Client: The target is a GNAT family N-acetyltransferase: MSLLNEYRIRLAQEQDLRAALEMKLQAWREAYSSFRDEGFFAHHESQLDQQLAWWERGLAGGAQFWIAETGDGKIVGLAGGTPTIEEDQDTGVDIELGVLYVLKEYYGTGLAAHLMDTVLSRRDALLWVLEGNARAINFYTKHGFVPDGTSEELVGSWAGLREQRMVRKHG

My starting minibinder is: MRRSRAKRKTLRIVTKSGKVYEVPLPAGVSYDAEENELYINPSAFQNPDVYDDLDKILEAVEEDIESVELLGTGKVFKLPE

Backbone model:
């Protein structure tokens, strides 16, 4: 049990990316163990260097990775927003919440909301969330996101599952 | 959390050396038909499922691209020299 939940949110720099990726992979295990088996997690973990190379390219190209860091330097949260891609332009919003993860020990502490607010502020936005991920759906609903009726079947490593799109607008 | 959804149109890239790469067009990668250019949005890096496809695109760029086609559209594009 954590005795301290203190953290600071800042932009990741290149030297932070490996630890941020390791944190993300742990967060995947914690969030998605009921949806995927050990082979899924081990596979993505074995591809850490490829993922790091692509995140380094993303950072160099202007992507922003917000991290939450404890006083002893442990990364415990990660968030990032991206410009809305062409196929989501029907939503009328300019930003997608593309990444939002916190370690399970930080569930219920307000960290996820703090990271989301850092990325989005009070902007209208879209996101995609795995159908059946009740915790995430409830969290996004609490923060003003509403399913817009769009859902899609996933392919690749998430095949057999579906995502739904949620949108937040000020009316 | 961007994941791979319904199969996208296939991008066929031919290099000046004659190599052919065929990949589903990844989310966050777009083709600007007016400028005849491929763009990789910095956000493309959020979906690990497309990294192998993105690696193929980068390999083709390093080998100098001769042409790009979106299969099923009839469009074949020569990249500027």
């Amino acid at each position: 049990m954590s005795l301290l939940n203190e953290y600071r949110i800042r932009l990741a720099q290149e030297q932070d990316l490996r630890a941020a990726l390791e944190m993300k992979l742990q967060a995947w295990r914690e969030a998605y163990s009921s949806f995927r088996d050990e082979g899924f997690f081990a596979h993505h973990e074995s591809q850490l260097d490829q993922q790091l190379a692509w995140w380094e390219r993303g950072l160099a190209g202007g992507a922003q990775f917000w991290i939450a860091e404890t006083g002893d330097g442990k990364i415990v949260g990660l968030a990032g927003g991206t410009p809305t891609i062409e196929e989501d332009q029907d939503t009328g919003v300019d930003i997608e919440l593309g990444v939002l993860y916190v370690l399970k020990e930080y569930y219920g502490t307000g960290l996820a909301a703090h990271l989301m607010d850092t990325v989005l502020s009070r902007r209208d936005a879209l996101l995609w969330v795995l159908e059946g991920n009740a915790r995430a759906i409830n969290f996004y609903t609490k923060h003003g996101f509403v399913p817009d009726g769009t859902s899609e079947e996933l392919v690749g490593s998430w095949a057999g599952l579906r995502e739904q799109r949620m949108v937040r607008k000020h009316g | 959390m961007r994941r791979s959804r319904a199969k996208r149109k296939t991008l066929r890239i031919v290099t000046k050396s004659g190599k052919v790469y065929e990949v589903p067009l990844p989310a966050g990668v777009s083709y600007d038909a007016e400028e005849n250019e491929l763009y990789i949005n910095p956000s493309a890096f959020q979906n690990p499922d497309v990294y192998d496809d993105l690696d193929k695109i980068l390999e083709a760029v390093e080998e100098d691209i001769e042409s790009v086609e979106l299969l099923g559209t009839g469009k074949v594009f020569k990249l500027p020299e």

Where does it sit?

Consultant: Its N-terminal loop runs along target residues 152 to 155 and reaches the acidic D88, E96 and E163. Its first two helices gather around target W54. Every structure and outcome here is computed, with nothing measured.

Client: Binder Y51, in helix 2, rests against target Q50, Q51 and W54. How does Y51H change predicted affinity?

Consultant: It probably lowers it. Histidine keeps only W54, so the smaller ring seems to cover this helix less well.

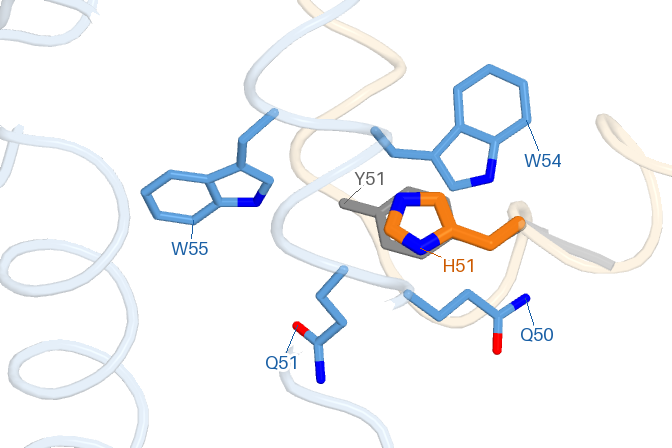
Y51H beside target Q50, Q51 and W54, with the old side chain gray, the new one orange and target residues blue. Only one of the repeated predictions is pictured each time, with dashes for its possible hydrogen bonds; the description keeps to bonds found in a majority of the models.

Client: Binder loop residue R3 hydrogen-bonds to target Y32, touches L154 and W158, and forms a salt bridge with E163. True or false: R3L would favor binding.

Consultant: False; it is predicted to disfavor binding strongly. Leucine touches target L130, L154 and W158, but loses the Y32 bond and the salt bridge. Nonpolar contact apparently cannot replace arginine's charged tip.

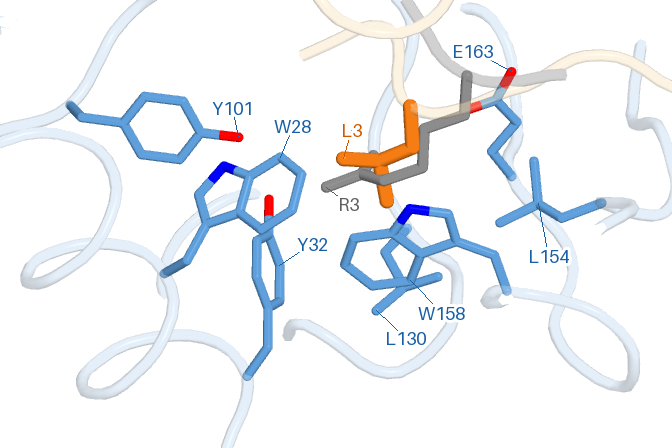
R3L among target Y32, L130, L154, W158 and E163.

Client: Binder F45, in helix 1, lies against target W54 and G58. Say whether F45K raises binding.

Consultant: It doesn't; predicted binding falls sharply. No reliable placement emerges, perhaps because a charge sits badly on this nonpolar patch.

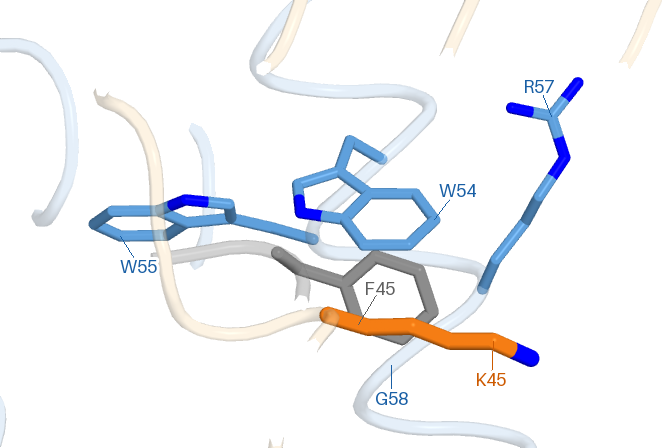
F45K near target W54, W55, R57 and G58.

Client: Binder loop residue R5 touches target W128 and E152 and pairs with E163. Could R5Y give a tighter hold?

Consultant: No, the modelled hold is looser. Tyrosine touches only target V155, and binder R3 loses its bond to target Y32. The missing salt bridge probably contributes.

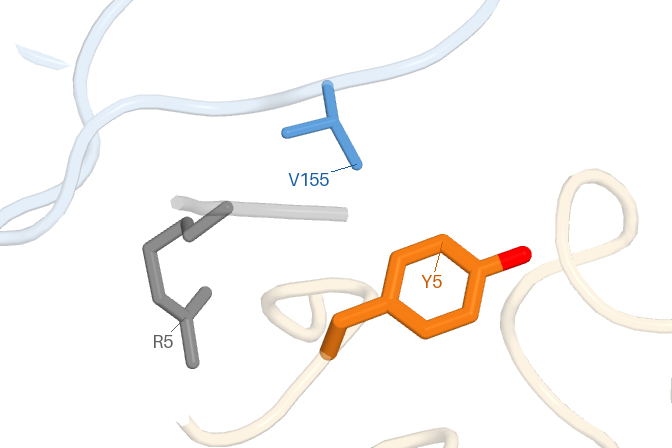
R5Y beside target V155, with the old binder laid onto the new pose.

Client: Binder D49, in helix 2, hydrogen-bonds to the backbone and side chain of target S157. How does D49E change affinity?

Consultant: It probably lowers it greatly, by prediction. The binder's position becomes uncertain. The charge is unchanged, so the extra length may be the problem.

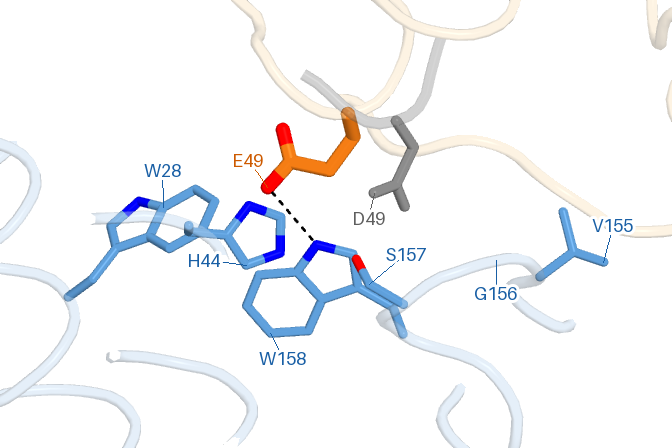
D49E near target G156, S157 and W158.

Client: Binder Q46, in helix 1, touches target V99. True or false: Q46Y would favor binding.

Consultant: True, as predicted, and this design becomes the current lead. Tyrosine keeps V99, adds target F65, G80, T82 and G98, and hydrogen-bonds to the Q64 backbone. The ring likely fills space over the strand glycines while its hydroxyl anchors it.

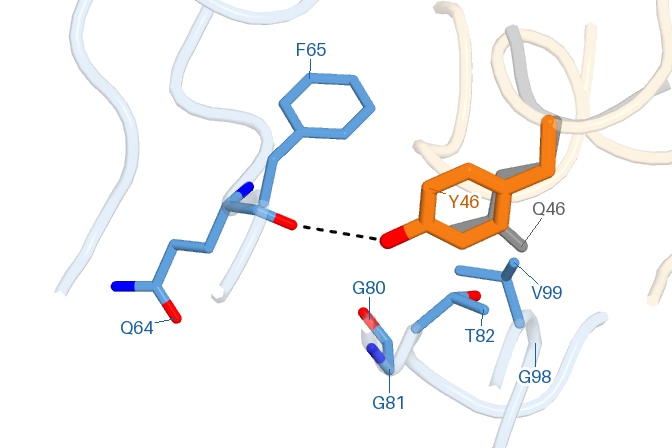
Q46Y among target Q64, F65, G80, T82, G98 and V99.

Client: With Y46 carried forward, return to binder D49, bonded to target S157. Say whether D49N raises binding.

Consultant: It doesn't; it lowers predicted binding. Asparagine bonds to target S157 and W158 but loses the S157 backbone bond, which may need a carboxylate.

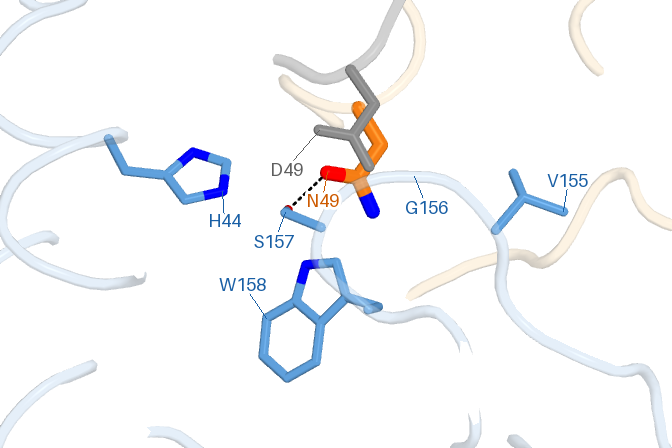
D49N beside target S157 and W158.

Client: Binder P42, in helix 1, touches target A63. Could P42V tighten the hold?

Consultant: No, a looser hold is expected. Valine touches both A63 and target T82, so its own contacts don't explain the drop.

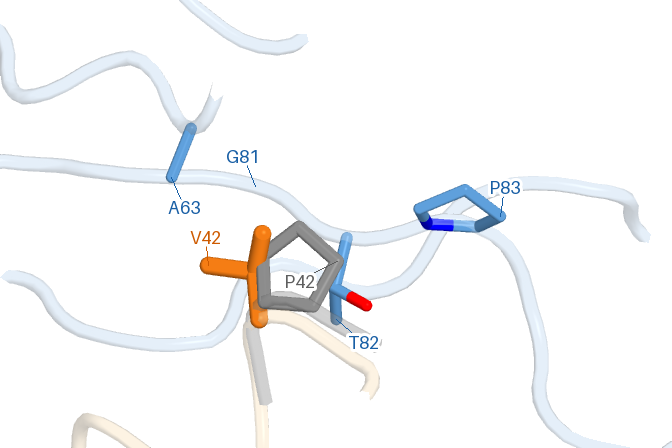
P42V near target A63 and T82.

Client: Binder P48, in helix 2, nestles among target W28, H44 and Q51. How does P48V change affinity?

Consultant: Computed affinity drops steeply. Valine merely grazes Q51. Proline's compact ring probably fits this aromatic corner, and may also steady the start of the helix.

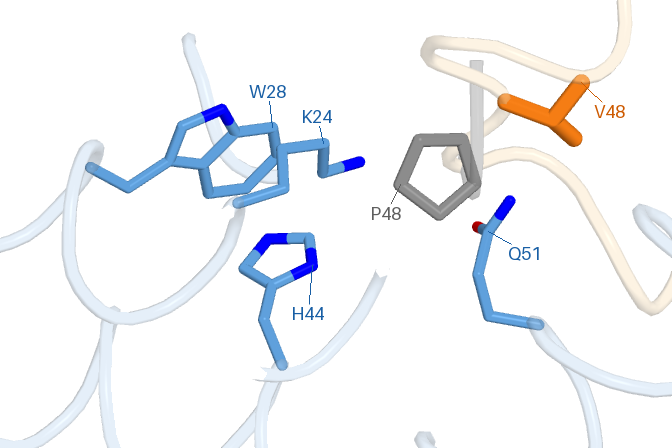
P48V among target K24, W28, H44 and Q51.

Client: Binder loop residue S4 bonds backbone to backbone with target V155. True or false: relative to the current lead, S4K would favor binding.

Consultant: False; predicted binding is about the same, so serine stays. Lysine keeps the bond and leans on V155. The backbone seems to do the work here.

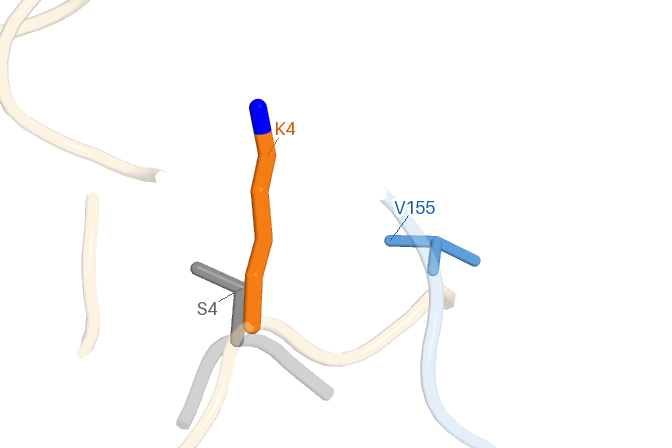
S4K beside target V155.

Client: Binder D52, in helix 2, hydrogen-bonds to target Q50. Say whether D52L raises binding.

Consultant: It doesn't; modelled binding weakens. Leucine finds no lasting partner, so the replacement likely gives up a useful hydrogen bond.

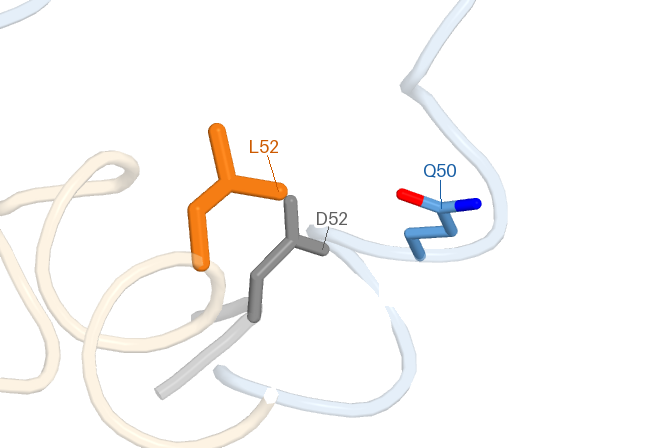
D52L near target Q50.

Client: Binder loop residue R8 forms a salt bridge with target E87. Could R8M give a tighter hold?

Consultant: No, the expected hold stays similar, and arginine remains. Methionine makes no consistent contact, suggesting that this bridge contributes little.

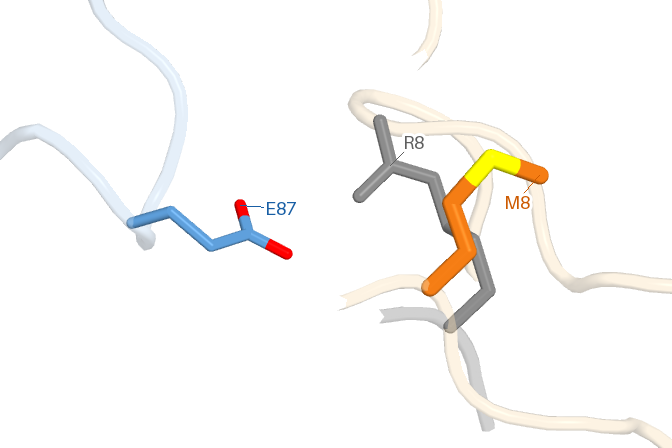
R8M near target E87.

Client: Binder D49 still makes its two bonds to target S157. How does D49L change affinity?

Consultant: It lowers predicted affinity considerably. Leucine settles on nothing, the binder shifts, and its R2 loses the bridge to target D88. Taken together, the replacements here suggest that both aspartate's length and its charge matter.

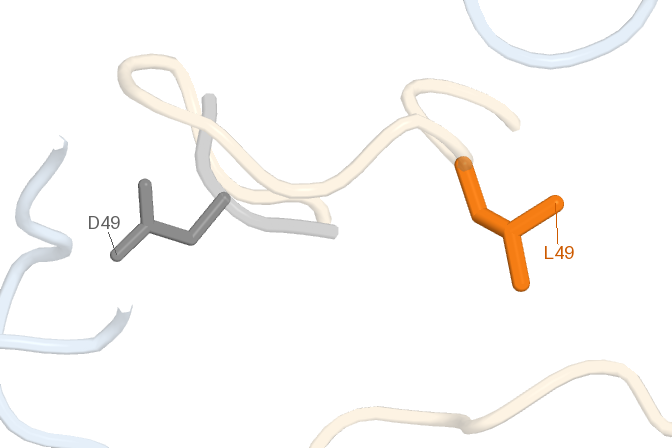
D49L with the old binder laid onto the new pose and no target residue close enough to draw.

Client: Back to binder P42, against target A63. True or false: P42H would favor binding.

Consultant: False; computed binding is essentially unaffected, so proline stays. Histidine touches target G62, A63 and T82, while binder N41 loses its bond to the backbone of target P83. Gains and losses may cancel.

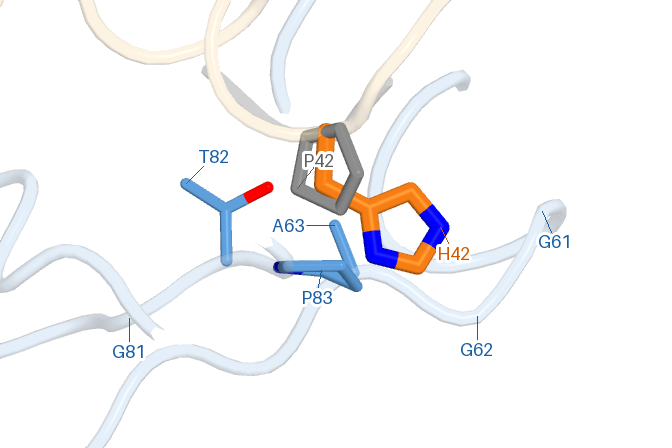
P42H near target G62, A63, T82 and P83.

Client: In the current lead, binder F45 touches target W54 and G58 and makes a backbone hydrogen bond to W55. Say whether F45I raises binding.

Consultant: It does in the prediction, and this design becomes the current lead. Isoleucine keeps W54 and G58 and rests against W55, without the hydrogen bond. Its branched, nonpolar shape may fit this helix face more snugly.

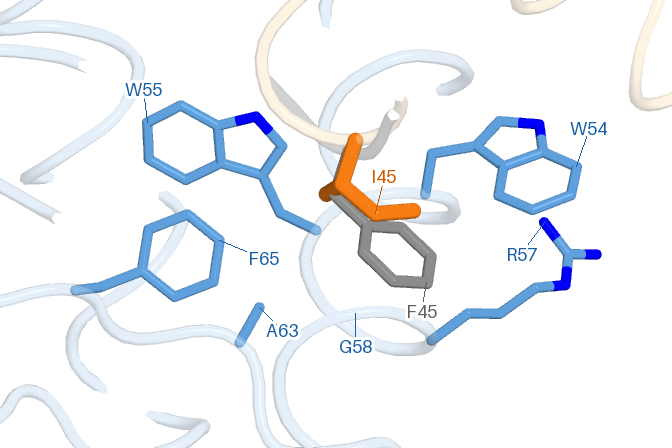
F45I against target W54, W55 and G58.

Client: Which design is best overall?

Consultant: F45I+Q46Y, which has a confidently modelled interface and is predicted to bind better than the start: MRRSRAKRKTLRIVTKSGKVYEVPLPAGVSYDAEENELYINPSAIYNPDVYDDLDKILEAVEEDIESVELLGTGKVFKLPE

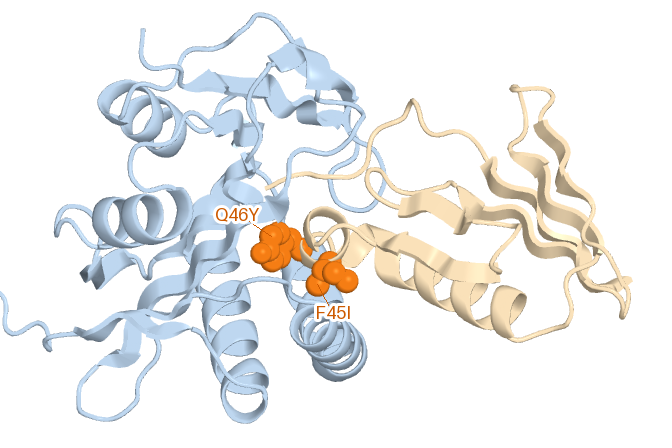
The final complex, with the target pale blue, the binder pale orange and the F45I+Q46Y side chains as orange spheres.

Client: What does this target want from a binder?

Consultant: In helix 1, the predictions favor tyrosine at 46, reaching target F65 and V99, and a nonpolar residue at 45 against target W54, with isoleucine the best tried. In helix 2, they favor proline at 48 beside target W28, aspartate at 49 for target S157, tyrosine at 51 over target W54, and aspartate at 52 for target Q50. In the loop, they favor arginines at 3 and 5, paired with target E163.

Binder positions 4 and 8 look tolerant, and 42 accepts histidine better than valine. The predictions argue most strongly against lysine at 45, valine at 48, leucine at 3, and a longer or nonpolar side chain at 49.